# Reshaping a nanobody against a VOC domain-containing protein

A tryptophan, next in sequence to an arginine, marked one strand of the site on this VOC domain-containing protein. Nearby lay a tyrosine and loops rich in charged residues. The binder was a nanobody, and both chains are numbered sequentially, without an antibody scheme.

Target: MHHSRLSTLVIDCQVDDLATATAFWSKALGKPVASPDQDGDGRYAELRTAADEPIILLQKVEHASRVHLDIETDDLDAEVARLERLGARRIAFVRERWWVMEAPGGHRFCVVKPQRETFGPHLNRWD

Starting nanobody: QVQLAESGGGLVQPGGSLRLSCSASGGFASIRLTGWYRQAPGKQRELVASIFNYKYDITNYADSVKGRFTISRDNVEKRVYLEMNNLKPEDTAVYYCNAKVDGVQYWGQGTQVTVSS

The predicted pose of the binder on its target:
């Protein structure tokens, strides 16, 4: 038995600087900036979402702009195996910490450890 | 409302080491970007190191401290640390912990680090 849920919507931005994209998506989605990129390495920004909503991040990337999803789980191996049975394939195990996978249809996504302190009651349970 | 408190500053000889600690109250898990800044007398406050918690601890360092300082985060203890090694007189400053929540910056009171012979 293990658990999973949609964790994060990641807006991958092929840009030199995240500031314009962050301002646009903050206004477009009506969500204030929670963690701006200027005080980090300039690669991430976070929009504020409620505890029962997915996290929304912007990420500076070198590839063409897209959106990817993260699935968080308490058991990486079990969740990856489950997703493989559904037709996903493994791409990479990154930094010994998370999986990059590819869904049927070609979309890349990540399987990650829990990203919130409360891995709480709105989880999918899998046997 | 986030409250930050620094500790671990002090007087040390050149080449010495110190470990700064920052504790956070009021929702540590919801704070993804935290960092350390410093301000020497007569200078502007500058970024020393930052940590962004997404999938793993994503760190960034000022060029002047790279290879000597290490930032880390402990989600169980609800603390952010700065390990400072091979300290130099130019590292003398007040060191501030910082967090960003909902577009607002939160700062600690600062801890003095003095590097002198």
């Amino acid at each position: 038995m293990h658990h999973s849920r949609l964790s994060t919507l990641v807006i991958d931005c092929q840009v030199d600087d995240l500031a314009t994209a962050t301002a646009f998506w903050s206004k477009a989605l009506g969500k204030p900036v929670a963690s701006p990129d200027q005080d980090g390495d300039g690669r991430y920004a976070e929009l504020r979402t409620a505890a029962d909503e997915p996290i929304i991040l912007l990420q500076k990337v070198e590839h063409a702009s897209r959106v990817h999803l993260d699935i968080e789980t308490d058991d990486l191996d079990a969740e990856v195996a489950r997703l493989e049975r559904l037709g996903a394939r493994r791409i990479a195990f990154v930094r010994e910490r998370w999986w990059v996978m590819e869904a049927p249809g070609g979309h890349r996504f990540c399987v990650v450890k829990p990203q919130r302190e409360t891995f709480g009651p709105h989880l999918n349970r899998w046997d | 409302q986030v409250q930050l408190a620094e500790s671990g500053g002090g007087l040390v000889q050149p080449g010495g080491s110190l470990r700064l600690s920052c504790s956070a109250s009021g929702g540590f898990a919801s704070i993804r970007l935290t960092g350390w800044y410093r301000q020497a007398p007569g200078k502007q406050r500058e970024l020393v190191a930052s940590i962004f918690n997404y999938k793993y601890d994503i760190t960034n360092y000022a060029d002047s401290v790279k290879g000597r300082f290490t930032i880390s985060r402990d989600n169980v203890e609800k603390r952010v640390y700065l390990e400072m090694n091979n300290l130099k007189p130019e590292d003398t400053a007040v060191y501030y912990c910082n967090a960003k929540v909902d577009g607002v910056q939160y700062w600690g009171q600062g801890t003095q680090v003095t590097v002198s012979s």

All structures and binding outcomes were computer predictions, with nothing measured at the bench. Each step made swaps in the working design, the best nanobody so far, and was compared with it.

## CDR2 and its neighbours on the strands

Step 1 was F52->L/Y54->H/Y56->W. Binder F52 and Y54 had rested on target Y44, Y54 also touching L57 and hydrogen-bonding to D70, while Y56 lay against target R95 and W98. The variant scored below the working design and was dropped. No reliable complex emerged, so the cost could not be traced to any one ring.

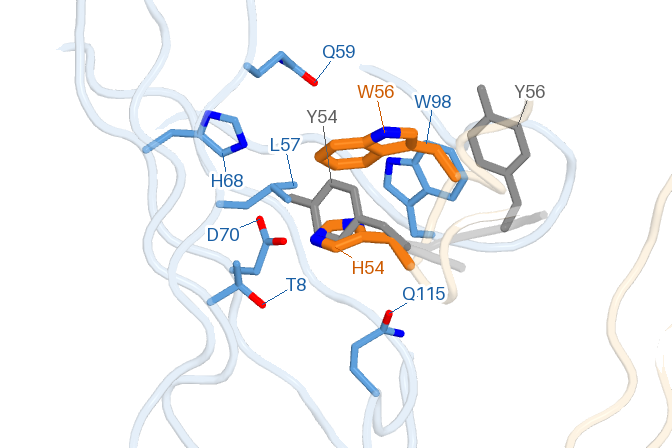
Y54->H and Y56->W near target L57, D70 and W98, with old side chains gray, new ones orange and target residues blue. The close-ups each come from a single predicted structure, whose polar contacts are dashed; the text counts only contacts that most of the models share.

Step 2 tried A29->L/Y56->D/D57->I. A29 had touched target E117, Y56 had covered R95 and W98, and D57 had no lasting partner. This combination scored above the start and became the working design. L29 spread across target Q115, R116 and E117, I57 reached R97, and D56 formed a salt bridge with R95 while still touching W98. Both added packing and charge pairing may have contributed.

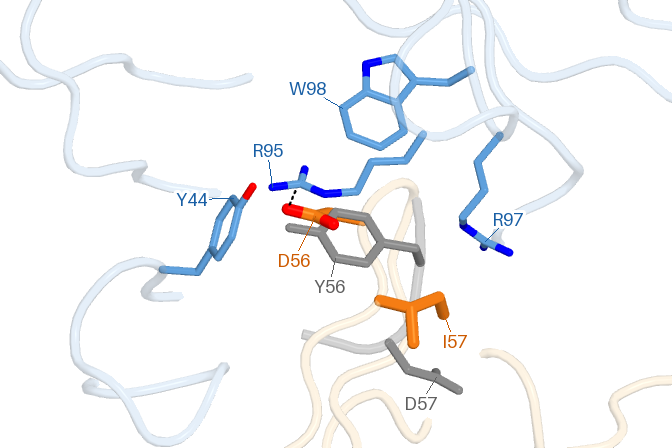
Y56->D and D57->I with target Y44, R95, R97 and W98.

Step 3, D56->R, reversed the charge facing target R95 and W98. It was expected to hurt binding and was not kept. Arginine still leaned on W98, but the salt bridge was gone, and a positive side chain probably sat poorly beside R95.

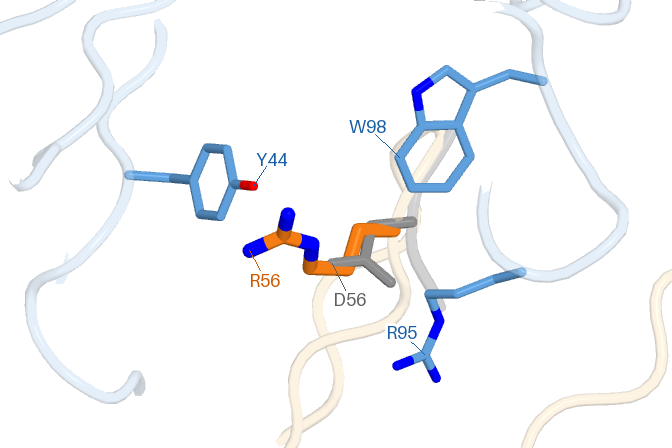
D56->R beside target Y44, R95 and W98.

## CDR3 and the target's loops

Step 4 made K100->Y/D102->G. K100 by then only grazed target S35 and D37, whereas D102 held a salt bridge to R48. The pair scored far above the working design and was carried forward. Y100 settled on target P36, as did binder L33, and G102 hydrogen-bonded to R48 through its backbone. Aromatic rings stack well on proline, and glycine may have let the loop relax, though neither swap was tested alone.

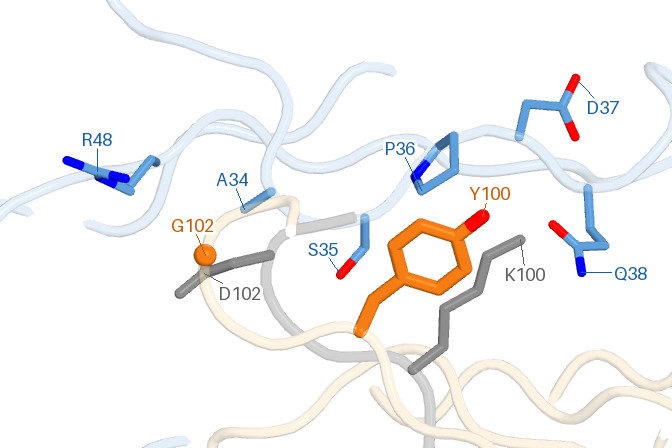
K100->Y and D102->G near target S35, P36, D37 and R48.

## CDR1 and the edges of the site

In step 5, G27->F put a ring where glycine had scarcely reached target E117. The result was about level, so G27 stayed. F27 packed against E117, but binder Y54 lost contact with target T8 and D70, perhaps cancelling any gain.

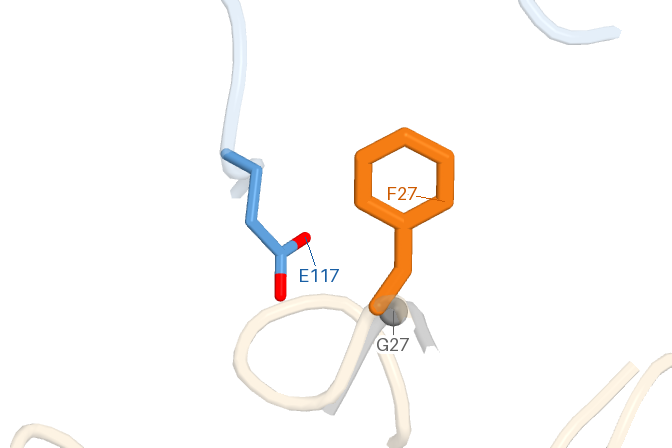
G27->F next to target E117.

Step 6, L29->W, enlarged the residue lying along target Q115, R116 and E117. Tryptophan scored below leucine and was discarded. It touched only E117, and binder F28 lost its backbone hydrogen bond there, suggesting that the bulky ring fitted this loop less well.

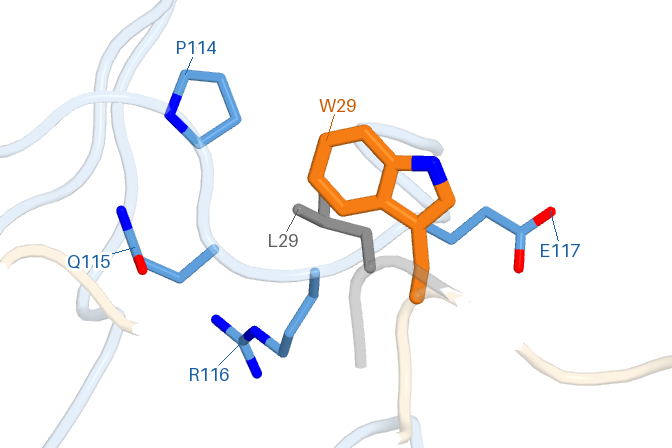
L29->W along target P114 through E117.

Step 7 combined F28->M/L33->Q/S50->V. F28 had bonded to target E117 through its backbone, L33 had packed on P36, and S50 had brushed Q38. The set was expected to hurt badly and was abandoned. M28 kept its bond, Q33 hydrogen-bonded to the P36 backbone, and V50 met target D39. Losing the greasy contact with proline was one plausible cost among several.

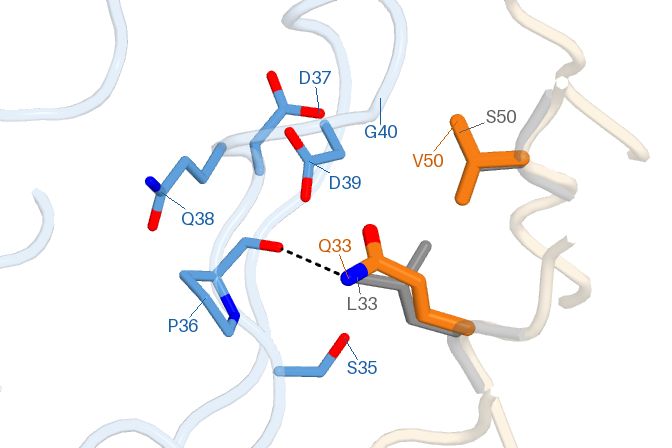
L33->Q and S50->V beside the target loop from S35 to G40.

## CDR2 and CDR3 together

Step 8 was I58->L/G102->E, changing a residue that rested on target R43 and Y44 and the glycine bonded to R48. It scored below the working design, which stood. L58 kept the same partners, and E102 restored a salt bridge to R48. The contacts did not explain the drop, although the loop may have preferred glycine's flexibility.

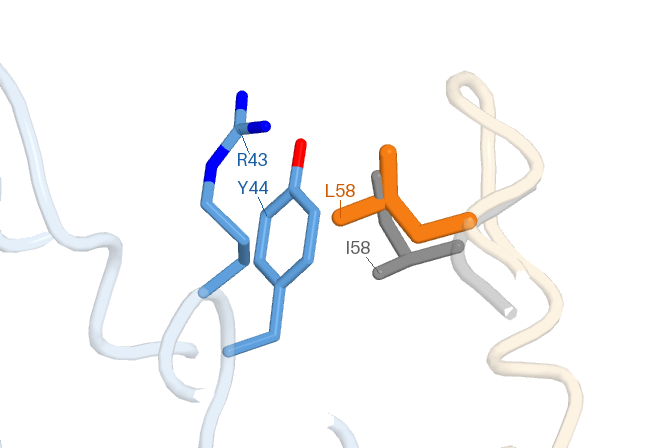
I58->L against target R43 and Y44.

Step 9 brought T34->M/I58->P/Y100->K. Binder T34 had no regular contact, I58 lay on target R43 and Y44, and Y100 on P36. The variant scored far lower and was set aside. The nanobody shifted: M34 found no partner, P58 only skimmed target R95, and K100 paired with D39. Lost packing on P36 and proline's backbone constraint were both possible causes.

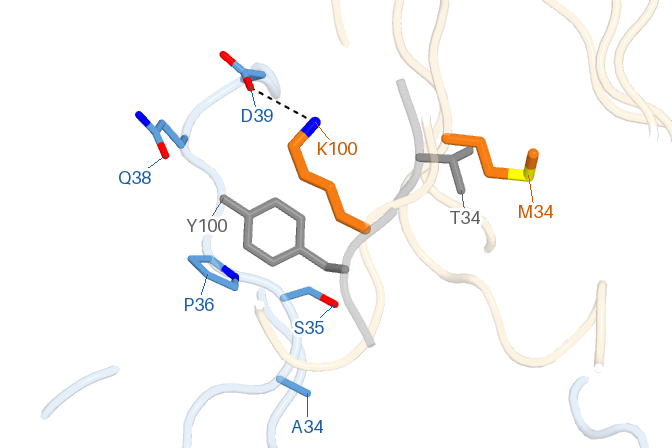
Y100->K and T34->M near target P36, Q38 and D39.

## Around the target's R95 and E46

Step 10, D56->Y, returned the original tyrosine in place of an aspartate that touched target Y44 and W98 and paired with R95. The reversal was expected to hurt, and D56 remained. Y56 packed on R95 and W98 without a salt bridge, and binder K55 lost target H68 and D70. This single swap suggested that the acid had supplied part of step 2's gain.

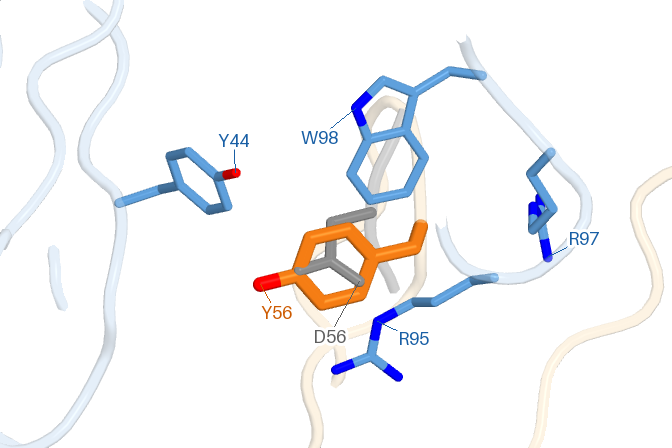
D56->Y among target Y44, R95, R97 and W98.

Step 11 paired D56->H/G103->R, altering that same aspartate and a glycine whose backbone bonded to the backbone of target A34. It scored far below the working design and was rejected. The model could not place the nanobody with confidence. Removing the acid probably mattered, but so might crowding at position 103.

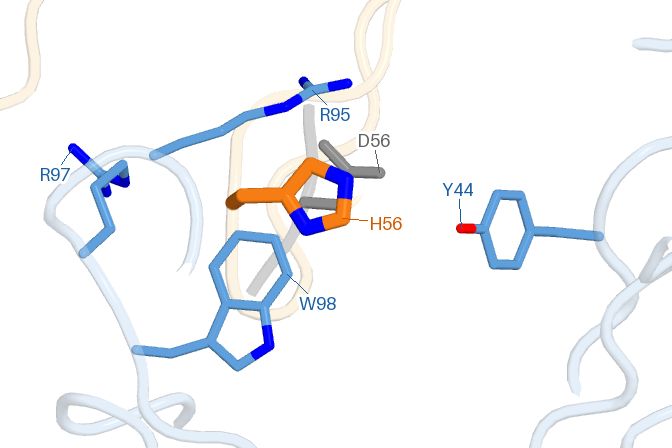
D56->H with target Y44, R95, R97 and W98.

Step 12 tested R32->Q alone. The arginine had formed a salt bridge with target E46 and a hydrogen bond to the Q115 backbone. Glutamine was expected to hurt severely, so R32 was retained. No trustworthy pose was found. Shorter and neutral, glutamine presumably could not tie these two parts of the target together.

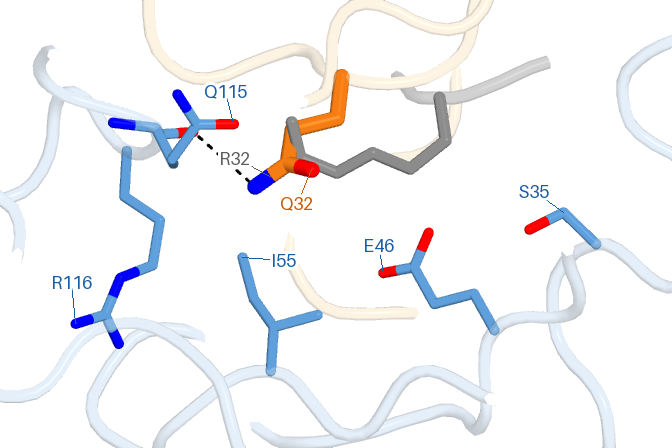
R32->Q near target E46 and Q115.

## The Y44 patch and the E117 loop

Step 13, I58->A, trimmed the side chain resting on target R43 and Y44. Alanine scored above isoleucine and joined the working design. A58 still touched Y44, and binder F52 gained target S35, A45 and L57, although Y54 gave up T8 and Q115. The smaller residue may have let CDR2 seat differently, to the benefit of F52.

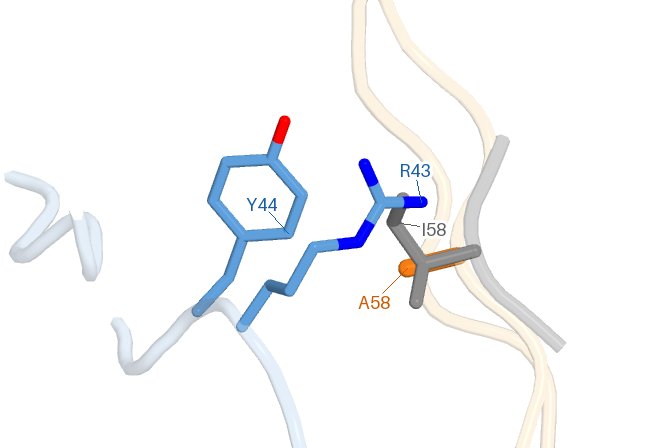
I58->A beside target R43 and Y44.

Step 14 made L29->Y, again where leucine spanned target Q115 to E117. The swap was expected to hurt and was left behind. Y29 missed Q115, and binder F28 and S30 lost their hydrogen bonds to E117. As with tryptophan, a large ring seemed to disturb the neighbouring backbone.

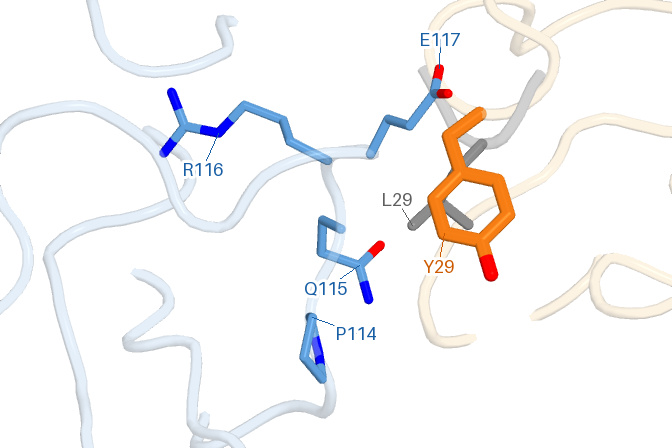
L29->Y along target P114 through E117.

## Across the three binding loops

Step 15 was S30->D/I57->N/Y100->K. S30 had hydrogen-bonded to target E117, the I57 backbone to R43, and Y100 had covered P36. The trio scored far below the working design and was not adopted. D30 bonded to the E117 backbone, N57 hardly reached target R97, and K100 paired with D39 while binder L33 left S35 and P36. As in step 9, the new salt bridge apparently could not offset the losses.

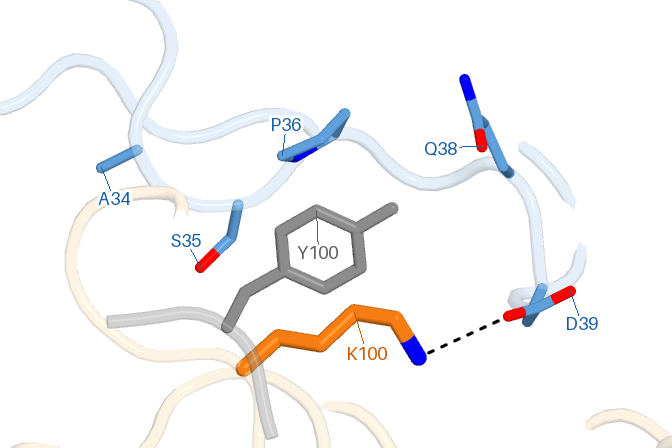
Y100->K near target S35, P36 and D39.

Step 16 tried F52->N/D56->V. F52 had nestled among target S35, Y44, A45 and L57, and D56 by then bridged both R43 and R95. These swaps were expected to hurt greatly and went no further. The predicted pose was uncertain, plausibly because hydrophobic packing and charge pairing were removed at once.

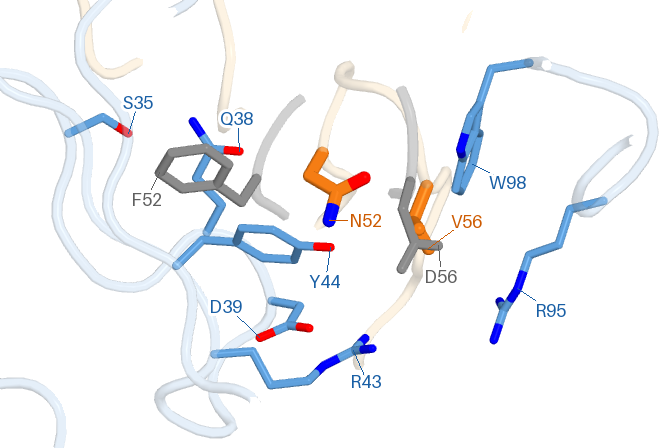
D56->V and F52->N with target R43, Y44, R95 and W98.

Step 17 introduced G27->D/R32->P/G102->A. G27 had only faintly contacted target E117, and G102 likewise V33, A34 and R48, while R32 held E46 and Q115. Scoring far lower, the variant left the working design in place. It yielded no dependable complex. Given step 12, losing the arginine could have been enough.

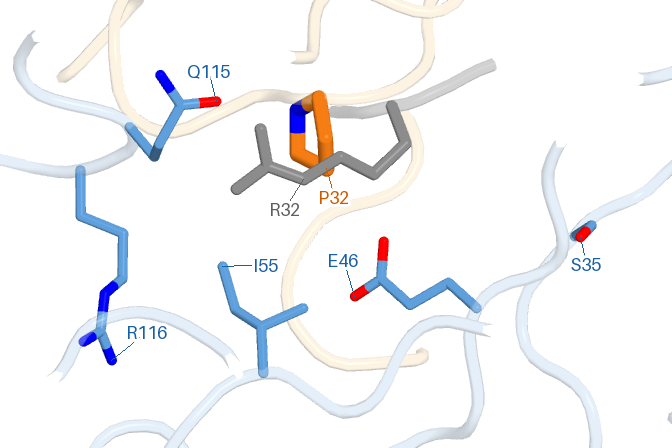
R32->P near target E46 and Q115.

Step 18 applied S30->D/I57->G/Y100->K to the residues contacting target E117, R43 and P36, respectively. It too scored far below the working design and was dropped. D30 stayed on E117, G57 had no consistent partner, and K100 again paired with D39 as binder L33 left P36. The resemblance to step 15 pointed toward the shared swaps, perhaps through an acid facing a glutamate or the missing ring, without separating them.

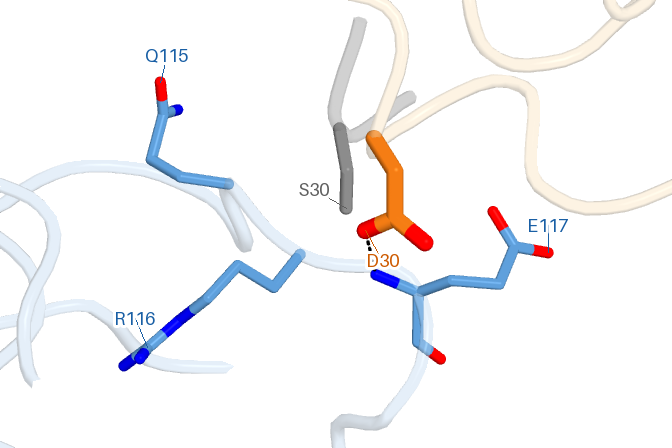
S30->D beside target Q115, R116 and E117.

## What the target wants

The best design came from step 13 and carried A29->L/Y56->D/D57->I/I58->A/K100->Y/D102->G. It scored far above the start, with a confidently predicted interface.

Final nanobody: QVQLAESGGGLVQPGGSLRLSCSASGGFLSIRLTGWYRQAPGKQRELVASIFNYKDIATNYADSVKGRFTISRDNVEKRVYLEMNNLKPEDTAVYYCNAYVGGVQYWGQGTQVTVSS

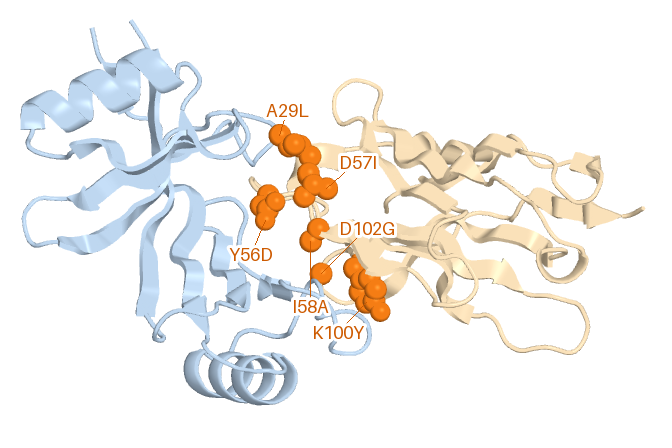
The whole final complex, with the target pale blue, the binder pale orange and side chains that differ from the start as orange spheres.

The predictions favored two charged anchors on the binder: arginine at 32 for target E46 and the Q115 backbone, and aspartate at 56 for target R43 and R95. Single swaps supported both, as they did small alanine at 58 beside target Y44, and leucine over large rings at 29.

With less direct evidence, they favored binder F52 and Y54 on target Y44 and L57, binder L33 and Y100 on target P36, and glycines at 102 and 103. Binder K55, never swapped, lay on target W98 and paired with D70.

The changes to avoid, by these predictions, were removing either anchor, adding aromatic bulk at 29, and making combinations that traded packing on target P36 for a salt bridge to D39.